# Designing a minibinder for an HTH HARE-type domain

The target is an HTH HARE-type domain-containing protein from Rhodothermales.

Target sequence: MTRYTSLTDRAVRAAAVLDAERTGTTTTLDVKRELRDRGYWATQGDVSRRLARIASGEGWPWWGMGRFRLYGVPARGQRGPAVASRAALVN

Starting binder: NTLKRLITKISELKTLTSIMKSLSKEFLSIQKRSGIATSKEGDEDDEAKLAEAAKTEDGRKLNFILKIMRRILSMMMKTQKEINRLLQ

In silico complex, binder last:
Amino acid sequence: MTRYTSLTDRAVRAAAVLDAERTGTTTTLDVKRELRDRGYWATQGDVSRRLARIASGEGWPWWGMGRFRLYGVPARGQRGPAVASRAALVN
Amino acid sequence: NTLKRLITKISELKTLTSIMKSLSKEFLSIQKRSGIATSKEGDEDDEAKLAEAAKTEDGRKLNFILKIMRRILSMMMKTQKEINRLLQ
Repeated sequence: MTRYTSLTDRAVRAAAVLDAERTGTTTTLDVKRELRDRGYWATQGDVSRRLARIASGEGWPWWGMGRFRLYGVPARGQRGPAVASRAALVN
Repeated sequence: NTLKRLITKISELKTLTSIMKSLSKEFLSIQKRSGIATSKEGDEDDEAKLAEAAKTEDGRKLNFILKIMRRILSMMMKTQKEINRLLQ
């Protein structure tokens, strides 16, 4: 009997949007927690790579915090802050 | 060890401060070009004005930036609290 579901980009995106519904933001750590709570097999490395791909493709601003990233999750069709999308703003 | 953790938290606070400065700059730039919230600095009805502005694309963008800034402020407060604890 399988207790966990394999991770997909669709699931990662859905978890990020759900987590960001109230505050407009999420983090790598919060998305991982949400996915595990929903029964997905989620590692931090896999979540991190998938979130980076989604954010790049959809224009989600992000900032590196060392061990995780902070993401702004725009409403559907909304563009994020221009300066916030540059990784060079965070060292 | 405590010193390494302290260095990490100070670095995080510095990063959050830099992000806040960048977002504030973009917020003001959008306000200037859009005319939204041209009220006096320190107007305590800012949320009501931003709720009215949510009817426009620029107003929705300002609301989005404000939400991010609120999250970063919360993170900065938590980070400062942890720094204070580690210096104890």

All structures and binding changes here are computed predictions, not laboratory measurements.

1. The first mutant makes the replacements K67L and I68F in helix 3 of the starting binder, our initial template. Lys67 rests against the target's Thr23, and Ile68 against its Thr25, Trp63 and Pro81. The change seems to hurt predicted binding badly. No reliable pose emerges, so contacts cannot explain the loss.

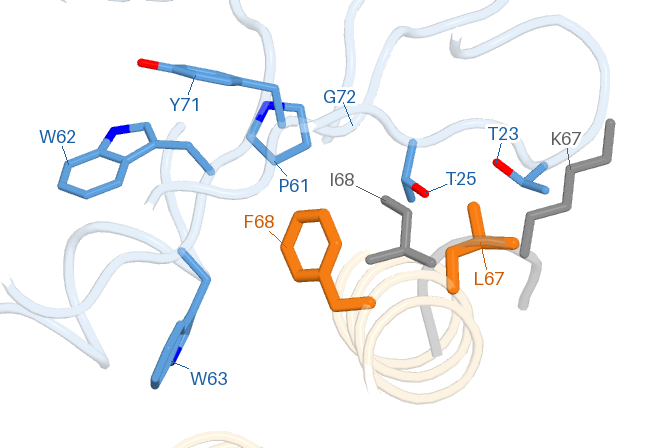
K67L and I68F near target Thr23, Thr25 and Trp63, with old side chains gray, new ones orange and target residues blue. In every panel, a dashed line is a polar contact in that particular model; some don't hold up in repeat predictions, and the text doesn't count them.

2. I19T alters a helix 1 residue lying against the target's Trp63, while K61S shortens a helix 3 lysine that grazes the target loop from Gln78 to Pro81. The pair weakens predicted binding. Thr19 touches target Trp63 and Met65, but the binder's Glu26 loses its hydrogen bonds to the backbone of target Ala82 and Val83, which may contribute.

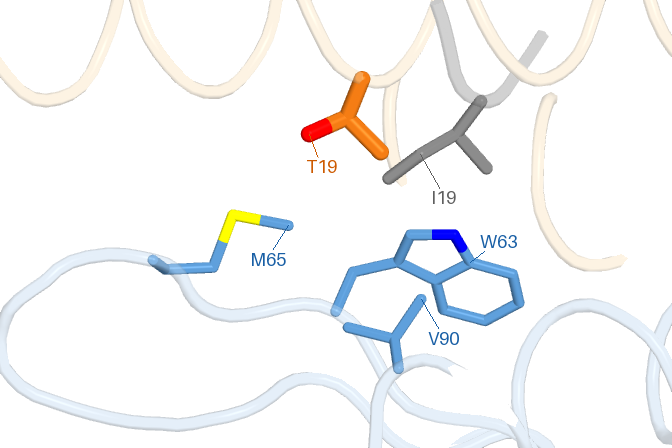
I19T beside target Trp63, Met65 and Val90.

3. L23S and E26T sit in helix 1. Leu23 touches the target's Trp63 and Pro81, and Glu26 lies along its Pro81 to Val83, hydrogen bonding to the backbone. What they produce is much weaker modelled binding. The pose shifts, with both new residues touching Trp63 and Thr26 also reaching target Val90. These short side chains probably cannot hold the loop as before.

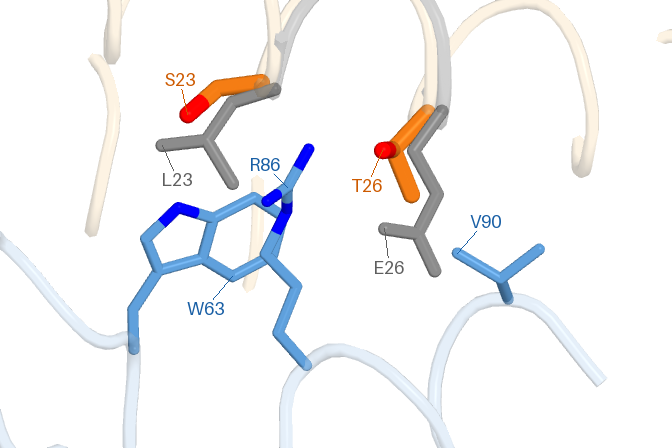
L23S and E26T near target Trp63, Arg86 and Val90, with the old binder laid onto the new pose.

4. I19L and I68L turn two isoleucines into leucines. Both touch the target's Trp63, and Ile68 also meets its Thr25 and Pro81. The change seems very damaging in the prediction, and no dependable pose is found. Leucine keeps the size and greasiness of isoleucine but branches differently, so shape may matter at one or both sites.

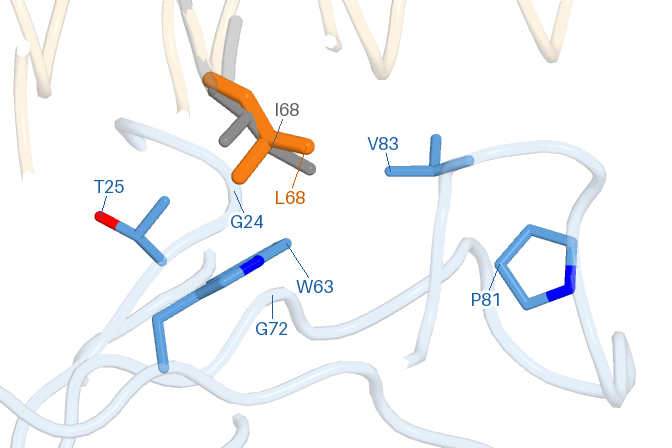
I68L among target Thr25, Trp63 and Pro81.

5. F64W and I68F enlarge neighbors on helix 3. Phe64 touches the target's Pro61, Gly72 to Pro74, Gln78, Gly80 and Pro81, while Ile68 meets its Thr25, Trp63 and Pro81. Together they strengthen predicted binding, and this mutant becomes the template. In a shifted pose, Trp64 trades target Gln78 and Gly80 for Gly24, and the new Phe68 spreads over target Thr25, Pro61 to Trp63 and Leu70 to Gly72. Broad rings plausibly cover these strands better. Since I68F also appears in mutant 1, its value may depend on its partner.

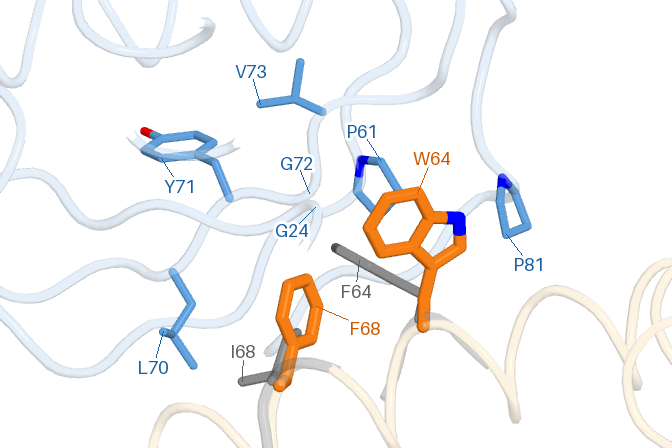
F64W and I68F against target Pro61, Leu70 and Gly72, with the old binder laid onto the new pose.

6. E26M and K61I swap charges for hydrophobic groups. In the new template, Glu26 touches the target's Trp63, and Lys61 its Pro81 and Val83. The result is essentially unaltered predicted binding. However, the binder adopts a different pose in which neither new residue makes a lasting contact, so the tie says little about the original sites.

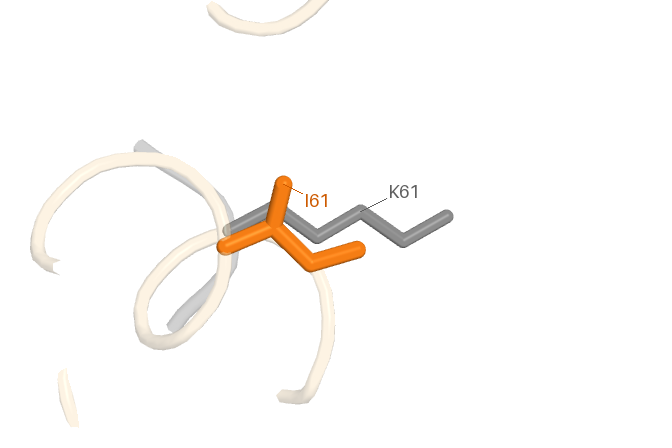
K61I, with the old binder laid onto the new pose and no target residue close enough to draw.

7. L23S and K67S put serine in place of Leu23, which leans on the target's Trp63, and Lys67, which brushes its Thr23 and Thr25. The change seems to hurt computed binding severely, leaving no trustworthy pose. Both mutants with L23S so far fare badly, suggesting that leucine's hydrophobic bulk matters, though neither isolates it.

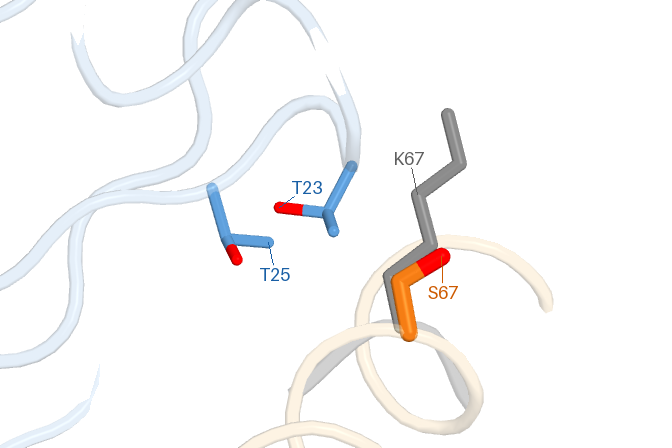
K67S near target Thr23 and Thr25, with the mutant laid onto the template's pose.

8. T15S and I19V trim helix 1. Thr15 touches the target's Met65, and Ile19 its Met65 and Phe68. The pair leaves predicted binding about as it is. Ser15 has no stable contact, but Val19 stays on Met65 and the binder's Ile72 joins it. Packing around this methionine appears adaptable.

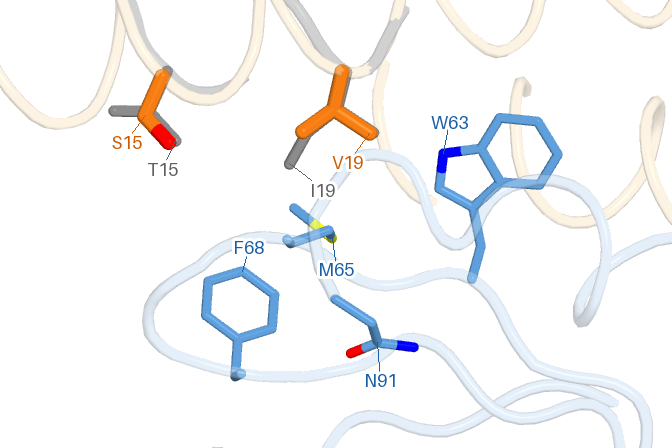
T15S and I19V near target Trp63, Met65 and Phe68.

9. E26M replaces the glutamate lying on the target's Trp63, and F68I removes the ring spanning the target's strands. What follows is far weaker predicted binding. The pose shifts, Met26 meets target Pro81, and Ile68 holds only target Thr25. E26M is tolerated in mutant 6, albeit in another pose, so the lost ring is the likelier cause.

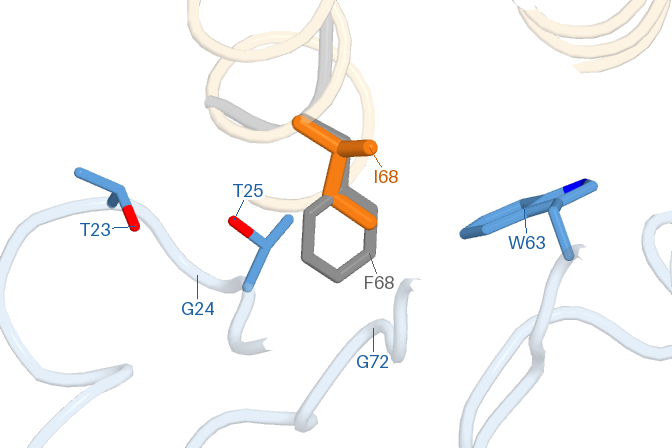
F68I near target Thr25, Trp63 and Gly72, with the old binder laid onto the new pose.

10. F68P replaces the same ring, alongside R71Q. Arg71, in helix 3, forms salt bridges with the target's Asp19 and Asp30, hydrogen bonds to its Thr25, and touches its Thr26 and Leu70. The change seems to hurt modelled binding. The binder docks differently, with neither new residue steadily engaged. Proline tends to disrupt helices and glutamine lacks a charge, so either could contribute.

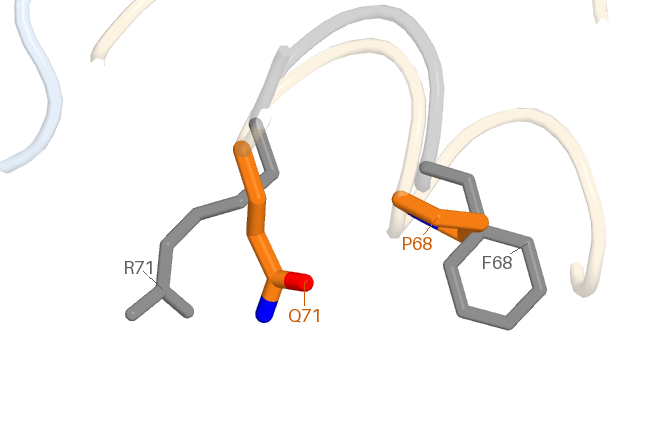
F68P and R71Q, with the old binder laid onto the new pose and no target residue close enough to draw.

11. L23V shortens the leucine on the target's Trp63, and K61W replaces the lysine on its Pro81 and Val83. They sharply weaken predicted binding, and no convincing pose remains. Valine may fall short of Trp63, or tryptophan may crowd the loop, but there are no contacts to settle it.

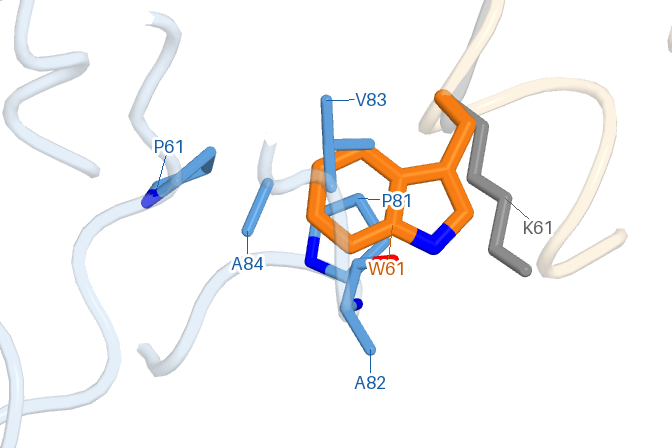
K61W near target Pro81, Ala82 and Val83, with the mutant laid onto the template's pose.

12. S18L enlarges a helix 1 serine touching the target's Met65, while F68Y adds a hydroxyl to the ring on the target's strands. What they yield is much weaker computed binding, without a reliable pose. Burying a hydroxyl with no partner could be costly, although Leu18 may equally be responsible.

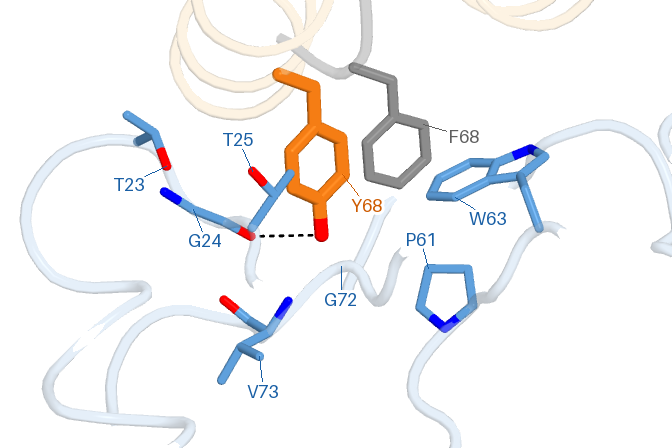
F68Y among target Thr25, Pro61, Trp63 and Gly72.

13. E57D and I65L are conservative replacements in helix 3. Glu57 skims the target's Pro81 and Ala82, and Ile65 just reaches its Val83. The change seems to do almost nothing to predicted binding. Asp57 stays peripheral, Leu65 settles against target Trp63 and Val83, and the binder's Thr15 leaves target Met65. The gain and loss may cancel.

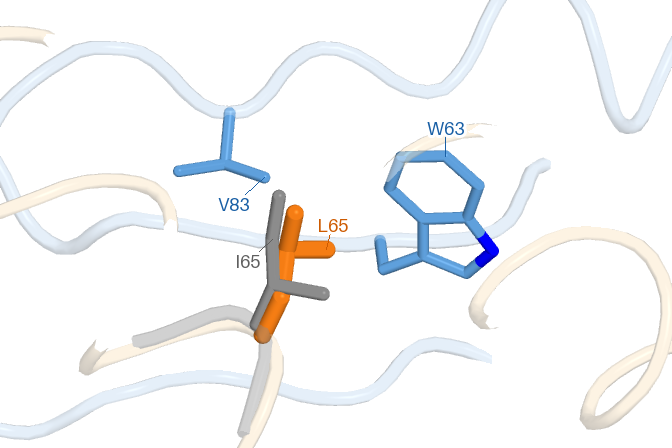
I65L beside target Trp63 and Val83.

14. E26G removes a side chain from the target's Trp63, and R71Y replaces the arginine bridging its Asp19 and Asp30. The pair leaves modelled binding roughly as it is. The pose is different, and neither new residue keeps a consistent contact. The contacts do not explain why losing the salt bridges costs so little.

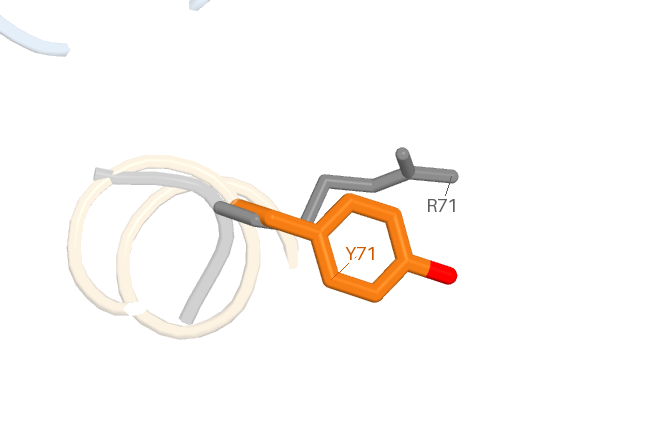
R71Y, with the old binder laid onto the new pose and no target residue close enough to draw.

15. T15E adds a charge where Thr15 meets the target's Met65, and F68M exchanges the ring on the target's strands for a flexible chain. The outcome is weaker predicted binding. Glu15 still touches Met65, but in a shifted pose Met68 lies on target Gly24 and Thr25, with a backbone hydrogen bond to target Thr23. Methionine probably cannot reproduce the ring's broad, flat packing.

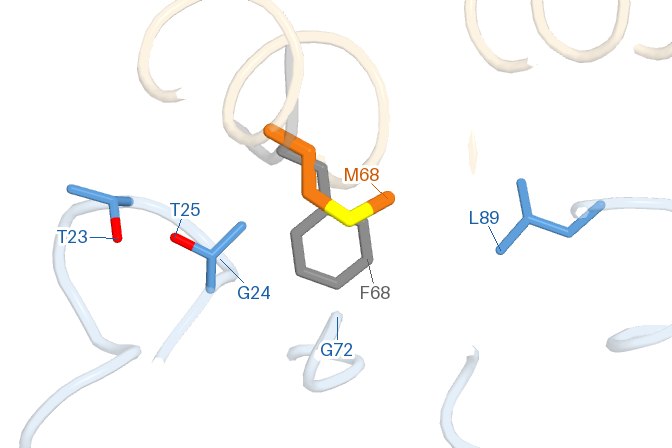
F68M near target Thr23, Gly24 and Thr25, with the old binder laid onto the new pose.

16. I19G deletes the side chain touching the target's Met65 and Phe68, and K67L replaces the lysine grazing its Thr23 and Thr25. The change seems to help predicted binding, and this mutant becomes the template. Both new residues make only glancing contact. Elsewhere, the binder's Arg71 trades target Leu70 for Thr27, and its Ile72 trades target Phe68 for Met65. Less bulk at position 19 may let the helices settle, or leucine may stabilize helix 3, but neither replacement can be credited alone.

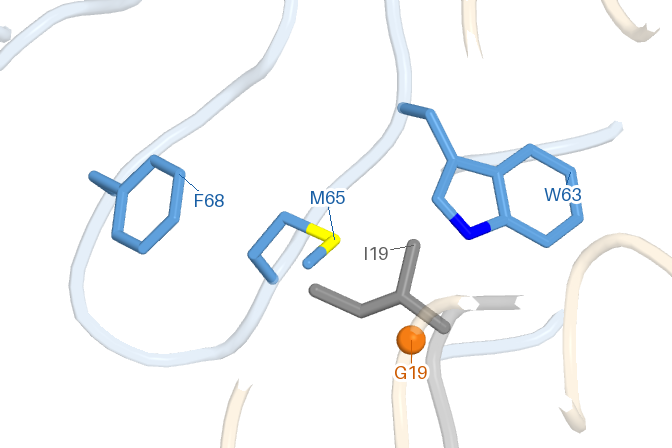
I19G near target Trp63, Met65 and Phe68.

17. W64L and F68I make two aromatic residues aliphatic. Trp64 touches the target's Pro61, Gly72, Pro74 and Pro81, while the binder's Phe68 covers the adjoining strands. The pair greatly weakens predicted binding. Both new residues reach Pro61 and Gly72, but the pose shifts and binder residues 22, 23 and 26 lose target Trp63. The rings may therefore help position helix 1 too.

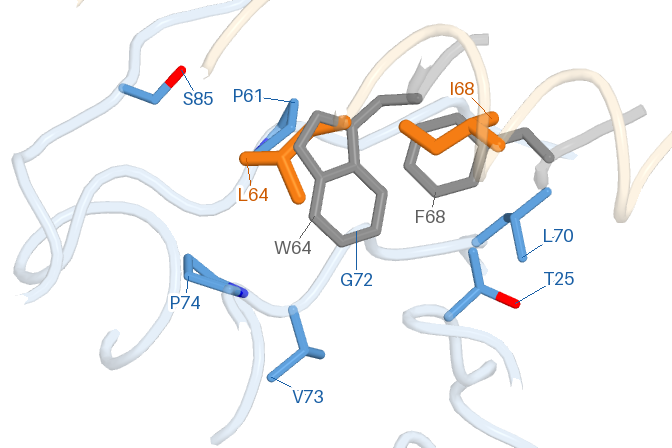
W64L and F68I near target Pro61, Gly72 and Pro74.

18. F68A and R71G strip away the ring on the target's strands and the arginine bound to its Asp19, Asp30 and Thr25. What they produce is far weaker computed binding. The pose shifts, leaving Ala68 only brushing target Leu70 and Gly71 only brushing target Thr25. Losing packing and charge pairing together is the likely reason.

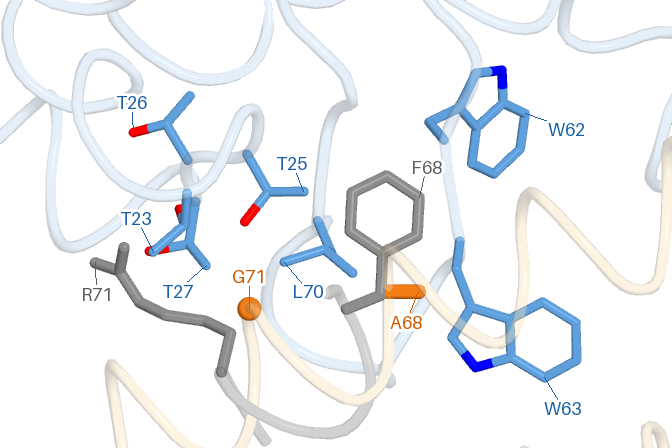
F68A and R71G near target Thr25, Trp63 and Leu70.

The best design is mutant 16, which carries I19G, F64W, K67L and I68F. It has a confidently modelled interface and is predicted to bind far better than the starting binder.

Final sequence: NTLKRLITKISELKTLTSGMKSLSKEFLSIQKRSGIATSKEGDEDDEAKLAEAAKTEDGRKLNWILLFMRRILSMMMKTQKEINRLLQ

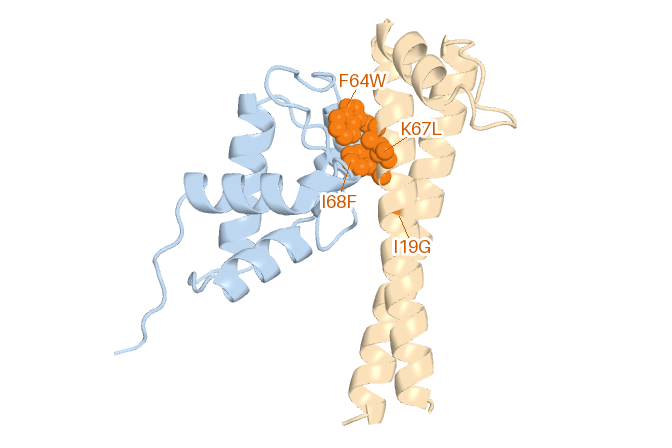
The final complex, with the target pale blue, the binder pale orange and side chains that differ from the start as orange spheres.

The predictions favor a binder with two aromatic residues on helix 3: tryptophan at 64, against the target's Pro61, Gly72, Pro74 and Pro81, and phenylalanine at 68, across the strands bearing its Thr25, Trp63 and Leu70. They arrive together, and phenylalanine at 68 does not guarantee a gain. In this pose, arginine at 71 suits the target's Asp19, Asp30 and Thr25, although one differently docked mutant does about as well without it. The binder's Ile72 and Met75 add hydrophobic packing but remain untested.

On helix 1, the predictions favor keeping Leu23 against the target's Trp63, and they accept a small residue at 19. Binder positions 15, 57 and 65 appear to tolerate conservative replacements. The main things to avoid are shrinking Leu23 and exchanging the binder's Phe68 for isoleucine, methionine, proline, alanine or even tyrosine. Every such mutant loses predicted binding, though each also carries a second replacement.